User: The target is an effector-binding domain-containing protein from Actinomycetes.

Target sequence: MTDGALRLEPLPALRLAQLSGEVDETHEIPAMVDDLLGALNTRLTAAGVPLDGRVVRTYYGRPDGSKIDVAVGTLLDPGAQPVAGLELAELPGEDRAAVVAYQGPVEDVEGAWNALDVALAERGLEARGPYRQVHLEDEEGRRVVELQCPVREAGSACP

Starting minibinder: HLSDEEIKEFFERLYDALKEALAAVKASPDADSEDGKAMKKFLYRQKRRALDLIKEYARRIAAQ

Advisor: All structures and binding effects here are computed, not measured.

User: The first step changes the binder's tyrosine 44 to lysine and leucine 51 to valine. On the target, Tyr44 touches Thr26 and His27 and hydrogen-bonds to Glu110, while Leu51 rests on Asn114. Is the variant predicted to bind more strongly?

Advisor: No, it appears to bind far more weakly, with no reliable pose. Either substitution could be responsible, and the starting design remains the incumbent, the best so far.

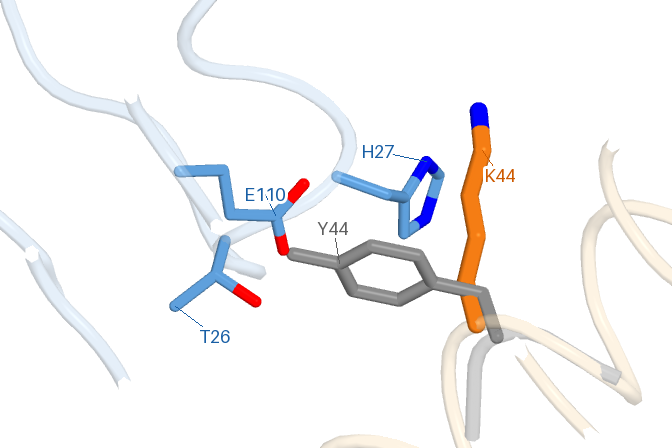
Tyrosine 44 to lysine, overlaid on the earlier pose, with the old side chain gray, the new one orange and target Thr26, His27 and Glu110 blue. The close-ups each come from a single predicted structure, whose polar contacts are dashed; a bond that most other predictions lack is treated as absent in the text.

User: The binder's Ala58 sits against target Ala121 and Glu122. What is the predicted net effect of alanine 58 to leucine?

Advisor: A large loss, and the binder's placement becomes uncertain. The helices probably lie too close here to fit leucine.

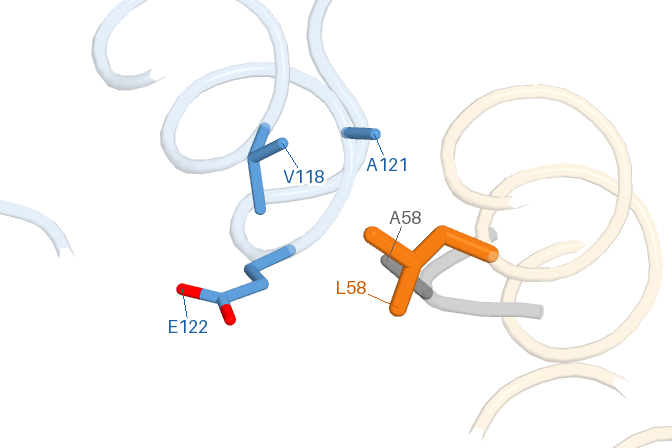
Alanine 58 to leucine, beside target Val118, Ala121 and Glu122.

User: Tyr15, on the binder's first helix, hydrogen-bonds to target Asn114. Does tyrosine 15 to phenylalanine give a stronger or weaker predicted binder?

Advisor: Neither, so the incumbent stays. Without the hydroxyl, the ring only grazes Asn114, which suggests the hydrogen bond contributes little.

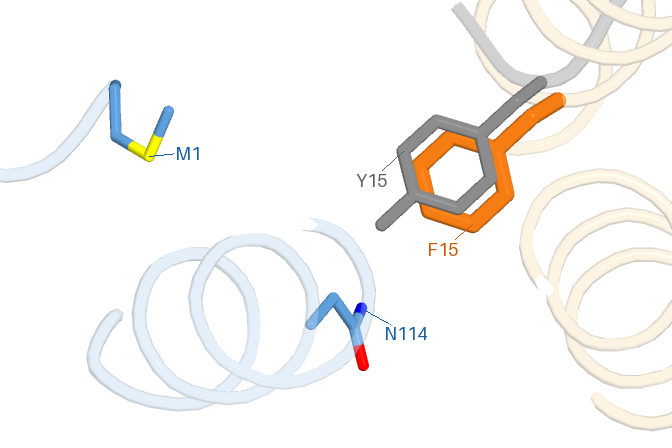
Tyrosine 15 to phenylalanine, with target Met1 and Asn114.

User: Is leucine 51 to isoleucine, at the contact with target Asn114, predicted to strengthen binding?

Advisor: No, it appears comparable and is not kept. Isoleucine also leans on Asn114, as expected from its similar size and hydrophobicity.

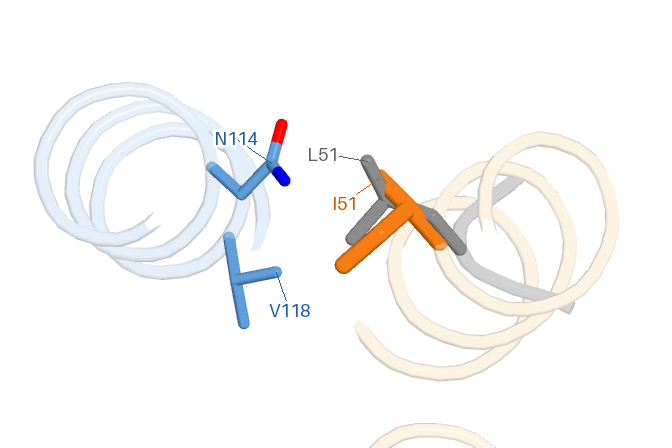
Leucine 51 to isoleucine, near target Asn114 and Val118.

User: Next are lysine 40 to methionine and tyrosine 44 to arginine. Lys40 has no lasting target contact, while Tyr44 meets the target's Thr26, His27 and Glu110. What is the net effect in the predictions?

Advisor: A loss, without a dependable pose. Arginine may be a poor replacement for the ring, but this pair cannot separate the two substitutions.

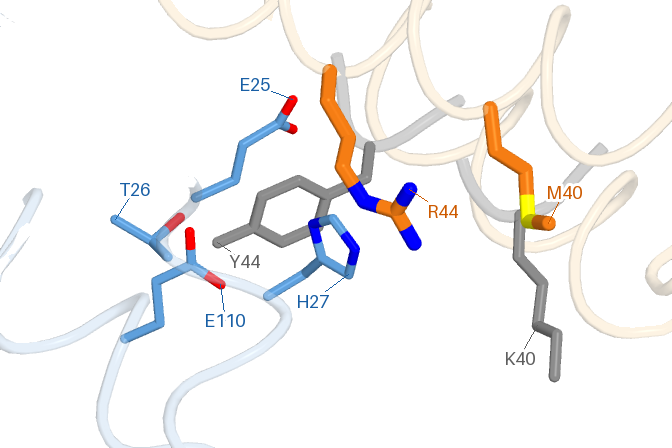
Lysine 40 to methionine and tyrosine 44 to arginine, with target Glu25, Thr26, His27 and Glu110.

User: The binder's Lys55 lies across target Asp117 and Val118, forming a salt bridge with the aspartate. Is lysine 55 to tyrosine expected to be stronger or weaker?

Advisor: Much weaker, and no clear binding arrangement emerges. A rigid, neutral ring probably cannot replace a flexible chain that offers both packing and a positive charge.

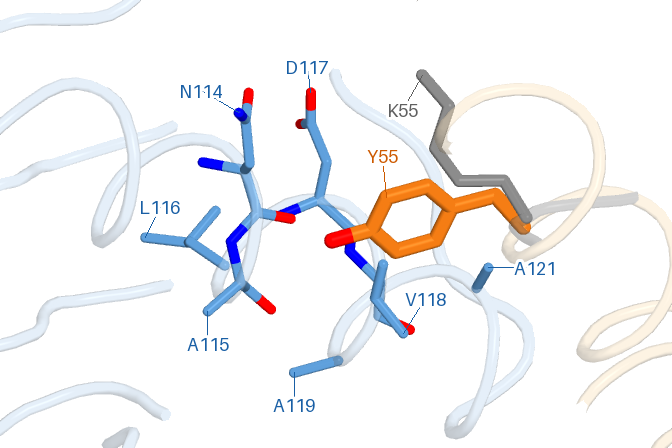
Lysine 55 to tyrosine, overlaid on the earlier pose, near target Asp117, Val118 and Ala121.

User: The binder's Lys41 just brushes target Glu25 and His27. Is lysine 41 to arginine predicted to bind more strongly?

Advisor: No, it appears weaker, with an uncertain pose. The charge is unchanged, and such faint contacts do not explain the loss.

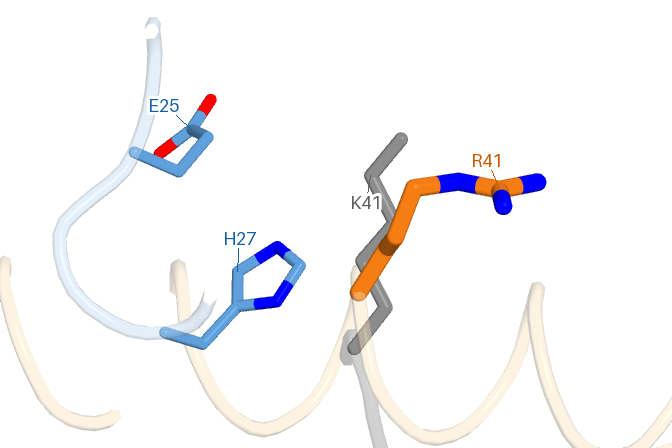
Lysine 41 to arginine, beside target Glu25 and His27.

User: What net change is computed for arginine 59 to histidine, where the arginine rests on target Ala121?

Advisor: A loss, and the complex is no longer modelled with confidence. Histidine may lack the reach that lets arginine lie over the small alanine.

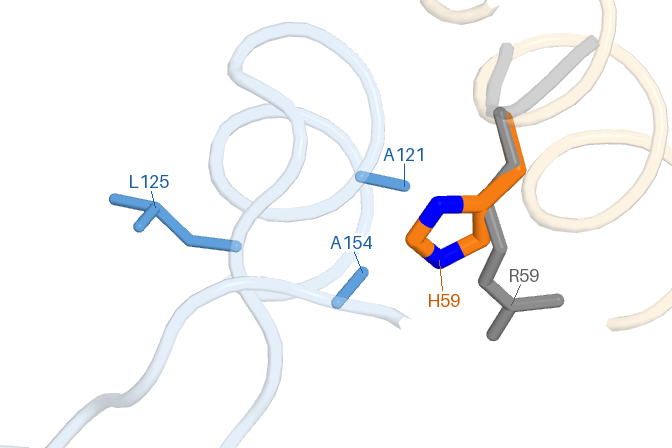
Arginine 59 to histidine, with target Ala121, Leu125 and Ala154.

User: Take lysine 40 to alanine, on the binder's second helix, where the lysine makes no persistent target contact. Is that a stronger or weaker predicted binder?

Advisor: A stronger one, and it becomes the incumbent. Ala40 stays clear of the target too, but other contacts shift. The binder's Arg48 gains a salt bridge to target Glu110 as Lys47 loses its own. Binder Lys8 now packs against target Glu122, and Tyr44 stops packing against target Thr26. The benefit seems indirect, perhaps because alanine favors a helix or eases repulsion among neighboring lysines.

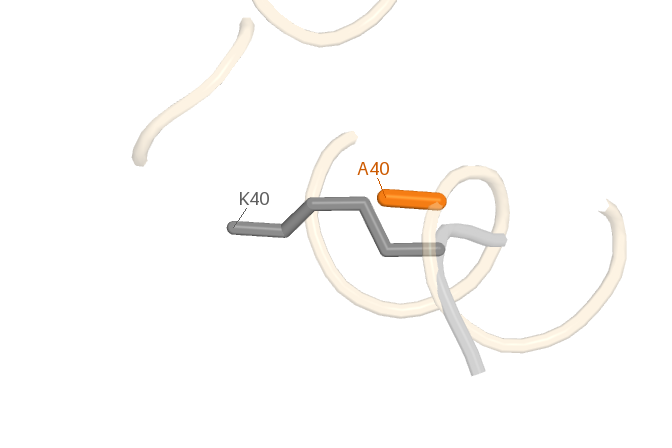
Lysine 40 to alanine, with no target residue close enough to be drawn.

User: With Ala40 in place, Leu51 still touches target Asn114. Is leucine 51 to phenylalanine predicted to bind more strongly?

Advisor: No, it appears far weaker and has no trustworthy pose. The ring may be hard to accommodate as this incumbent sits on the target.

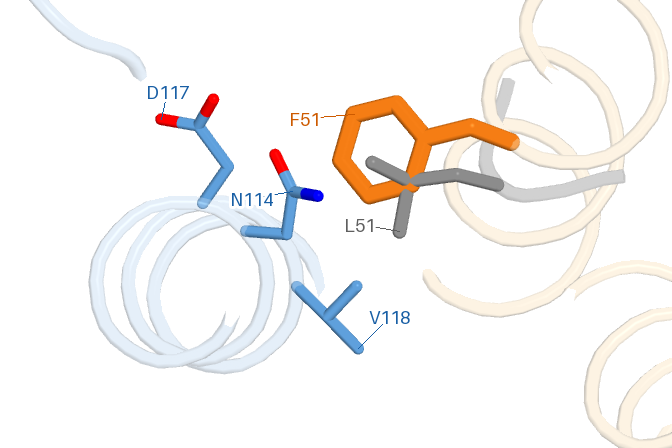
Leucine 51 to phenylalanine, facing target Asn114, Asp117 and Val118.

User: The binder's Tyr44 now hydrogen-bonds to target Thr26 and Glu110 and packs against His27 and Glu110. What is the modelled net effect of tyrosine 44 to arginine alone?

Advisor: A large loss, with the docking left unresolved. Nearby Glu110 might seem to invite a positive charge, but every variant with lysine or arginine here has fared worse. Long cationic side chains probably suit this spot poorly.

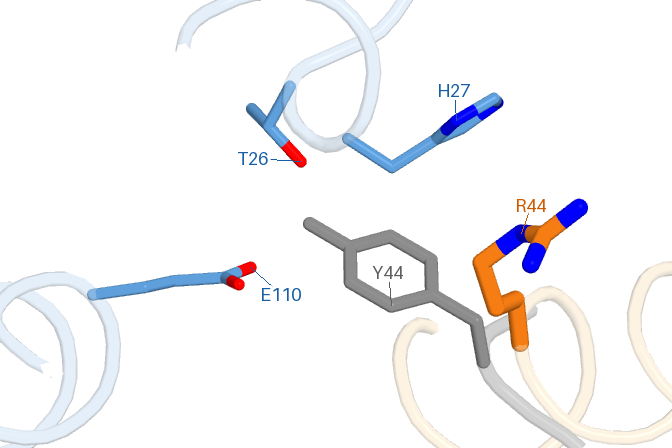
Tyrosine 44 to arginine, among target Thr26, His27 and Glu110.

User: Now come arginine 48 to phenylalanine and leucine 51 to aspartate. On the target, Arg48 touches Thr26, forms a salt bridge with Glu110 and hydrogen-bonds to Asn114, which Leu51 also contacts. Stronger or weaker, by prediction?

Advisor: Far weaker, with no convincing pose. Phenylalanine cannot make arginine's polar bonds, and aspartate brings negative charge toward an acidic helix. Either or both could account for it.

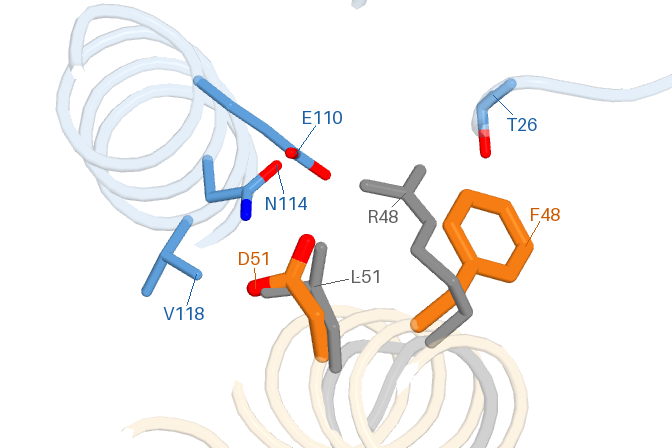
Arginine 48 to phenylalanine and leucine 51 to aspartate, overlaid on the earlier pose, with target Thr26, Glu110, Asn114 and Val118.

User: Is leucine 51 to histidine, again at the contact with target Asn114, expected to improve binding?

Advisor: No, it appears to bind much more weakly, and its position is in doubt. Burying a polar ring where leucine sat may be costly.

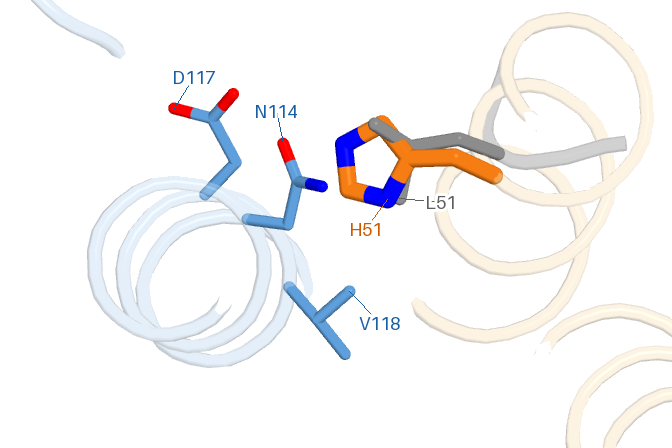
Leucine 51 to histidine, near target Asn114, Asp117 and Val118.

User: The binder's Ile54 packs against target Val118, and Ala62 skims target Ala121, Glu122 and Gly124. What net effect is predicted for isoleucine 54 to arginine with alanine 62 to valine?

Advisor: A large loss, without a settled pose. Arginine puts a charge at a hydrophobic contact, and valine is bulkier and less helix-friendly than alanine, but neither is tested alone.

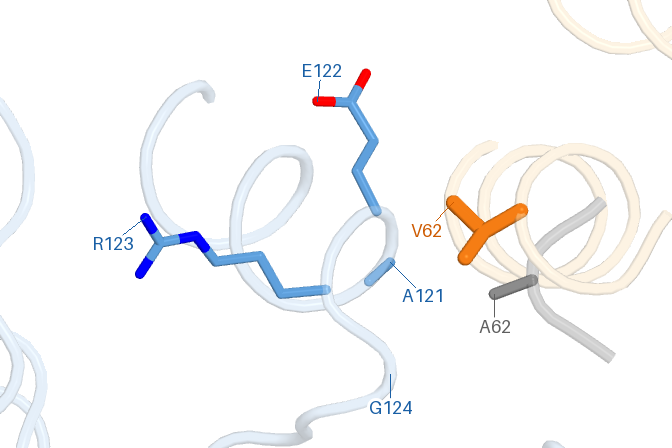
Alanine 62 to valine, with target Ala121, Glu122, Arg123 and Gly124.

User: This step pairs tyrosine 15 to phenylalanine with tyrosine 44 to asparagine. Tyr15 hydrogen-bonds to target Asn114, and Tyr44 engages target Thr26, His27 and Glu110. Is the predicted binder stronger or weaker?

Advisor: Stronger, so both substitutions join Ala40 in the incumbent. Phe15 hardly meets Asn114. Asn44 keeps the hydrogen bond to Thr26 and the contact with His27, but gives up Glu110. Elsewhere, binder Leu22 packs against target His27, Lys26 hydrogen-bonds to that histidine's backbone, and binder Lys41 settles on target Glu25. Binder Lys8 loses its packing and salt bridge with target Glu122, while binder Glu12 escapes that residue's like charge.

The smaller asparagine may let the binder sit closer around His27. Phe15 alone was neutral, but on an earlier design, so the gain belongs to the pair.

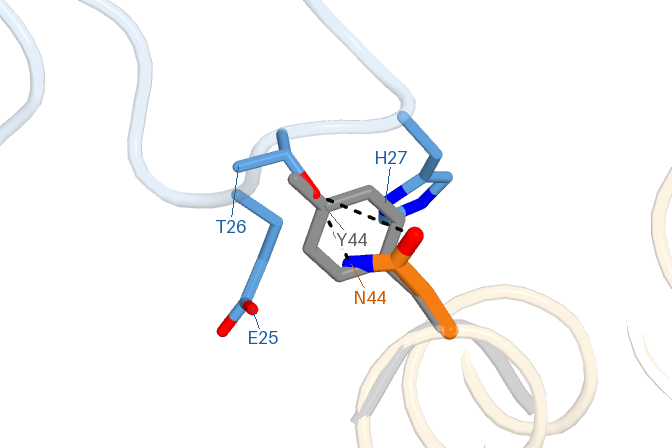
Tyrosine 44 to asparagine, with the old binder overlaid on the new pose, near target Glu25, Thr26 and His27.

User: The binder's Lys41 now rests on target Glu25. Is lysine 41 to isoleucine predicted to bind more strongly?

Advisor: No, it appears comparable, and Lys41 stays. Isoleucine packs on Glu25 as well, so the contact seems not to need a positive charge.

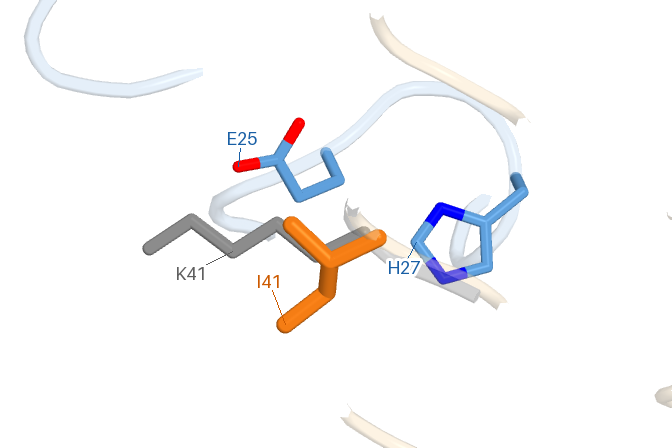
Lysine 41 to isoleucine, beside target Glu25 and His27.

User: Leu51 still contacts target Asn114. What is the computed net effect of leucine 51 to phenylalanine on this incumbent?

Advisor: A net gain, and Phe51 is carried forward. Its ring spreads over target Asn114, Asp117 and Val118, while binder Ile54 loses its contact with Val118. The broader packing probably explains the gain. The same substitution fared far worse before Phe15 and Asn44 arrived, so that pair may have repositioned the binder enough to admit the ring.

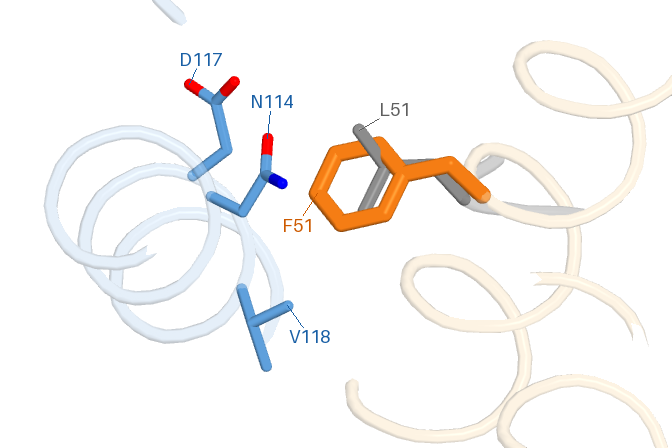
Leucine 51 to phenylalanine, against target Asn114, Asp117 and Val118.

User: The binder's Ala58 now only lightly touches target Val118 and Glu122. Does alanine 58 to glycine give a stronger or weaker binder in the predictions?

Advisor: A much weaker one, with no secure pose. Such slight contacts hardly explain that. More likely, glycine's flexibility destabilizes the helix.

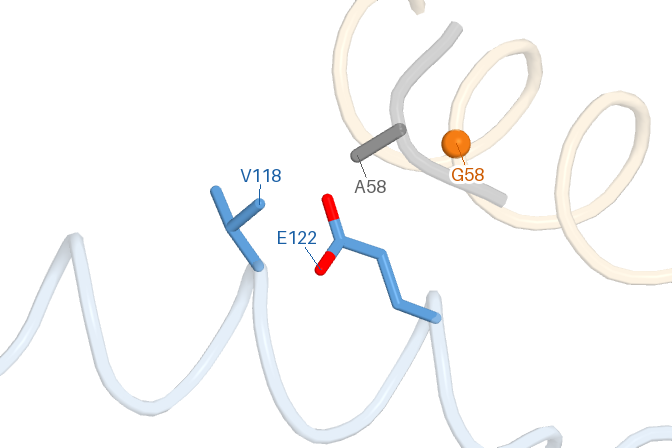
Alanine 58 to glycine, near target Val118 and Glu122.

User: Is lysine 41 to aspartate, where the lysine packs on target Glu25, predicted to strengthen binding?

Advisor: No, it appears far weaker. Asp41 hydrogen-bonds to target His27, and binder Asn44 gains a hydrogen bond to target Glu25. However, the aspartate loses the packing on Glu25 and lies near target Glu28, where repulsion probably outweighs the new bonds.

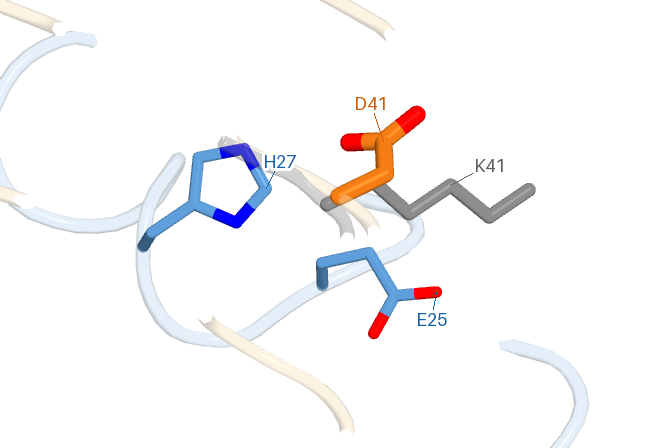
Lysine 41 to aspartate, with target Glu25 and His27.

User: Which design is best overall, and what does this target want from a binder?

Advisor: The best design carries tyrosine 15 to phenylalanine, lysine 40 to alanine, tyrosine 44 to asparagine and leucine 51 to phenylalanine. It is predicted to bind far more strongly than the start, with a confidently modelled interface.

Final sequence: HLSDEEIKEFFERLFDALKEALAAVKASPDADSEDGKAMAKFLNRQKRRAFDLIKEYARRIAAQ

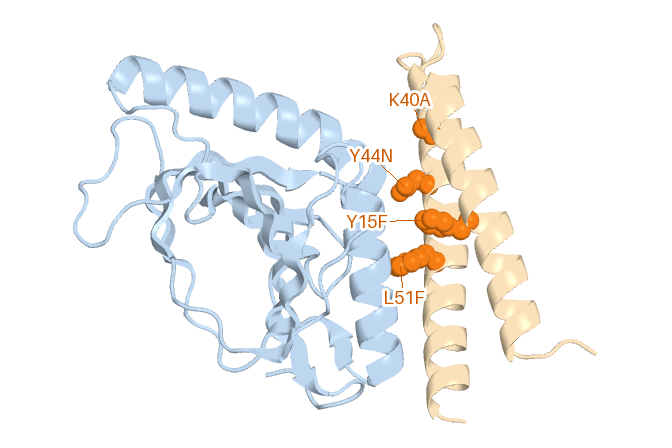
The whole final complex, with the target pale blue, the binder pale orange and the side chains that differ from the start as orange spheres.

The predictions favor a binder that covers two patches, mainly with its second helix. At the target's Glu25, Thr26 and His27, they favor a small polar residue at binder position 44, with asparagine hydrogen-bonding to Thr26, and lysine or isoleucine at 41. Binder Leu22 and Lys26 hold His27, Arg48 rests on Thr26, and Arg45 and Lys47 form salt bridges with target Glu25 and Glu110, respectively, though most of these are not varied individually.

Along the target helix from Asn114 to Glu122, they favor a hydrophobic residue at binder position 51, with phenylalanine preferred only once Phe15 and Asn44 are present. The long chains of binder Lys55 and Arg59 lie over this helix, with small alanines at 58 and 62. Away from the interface, alanine is favored over lysine at 40.

The predictions argue against long positive side chains at binder position 44, aspartate or arginine at 41, polar residues at 51, tyrosine at 55, histidine at 59, and either leucine or glycine at 58.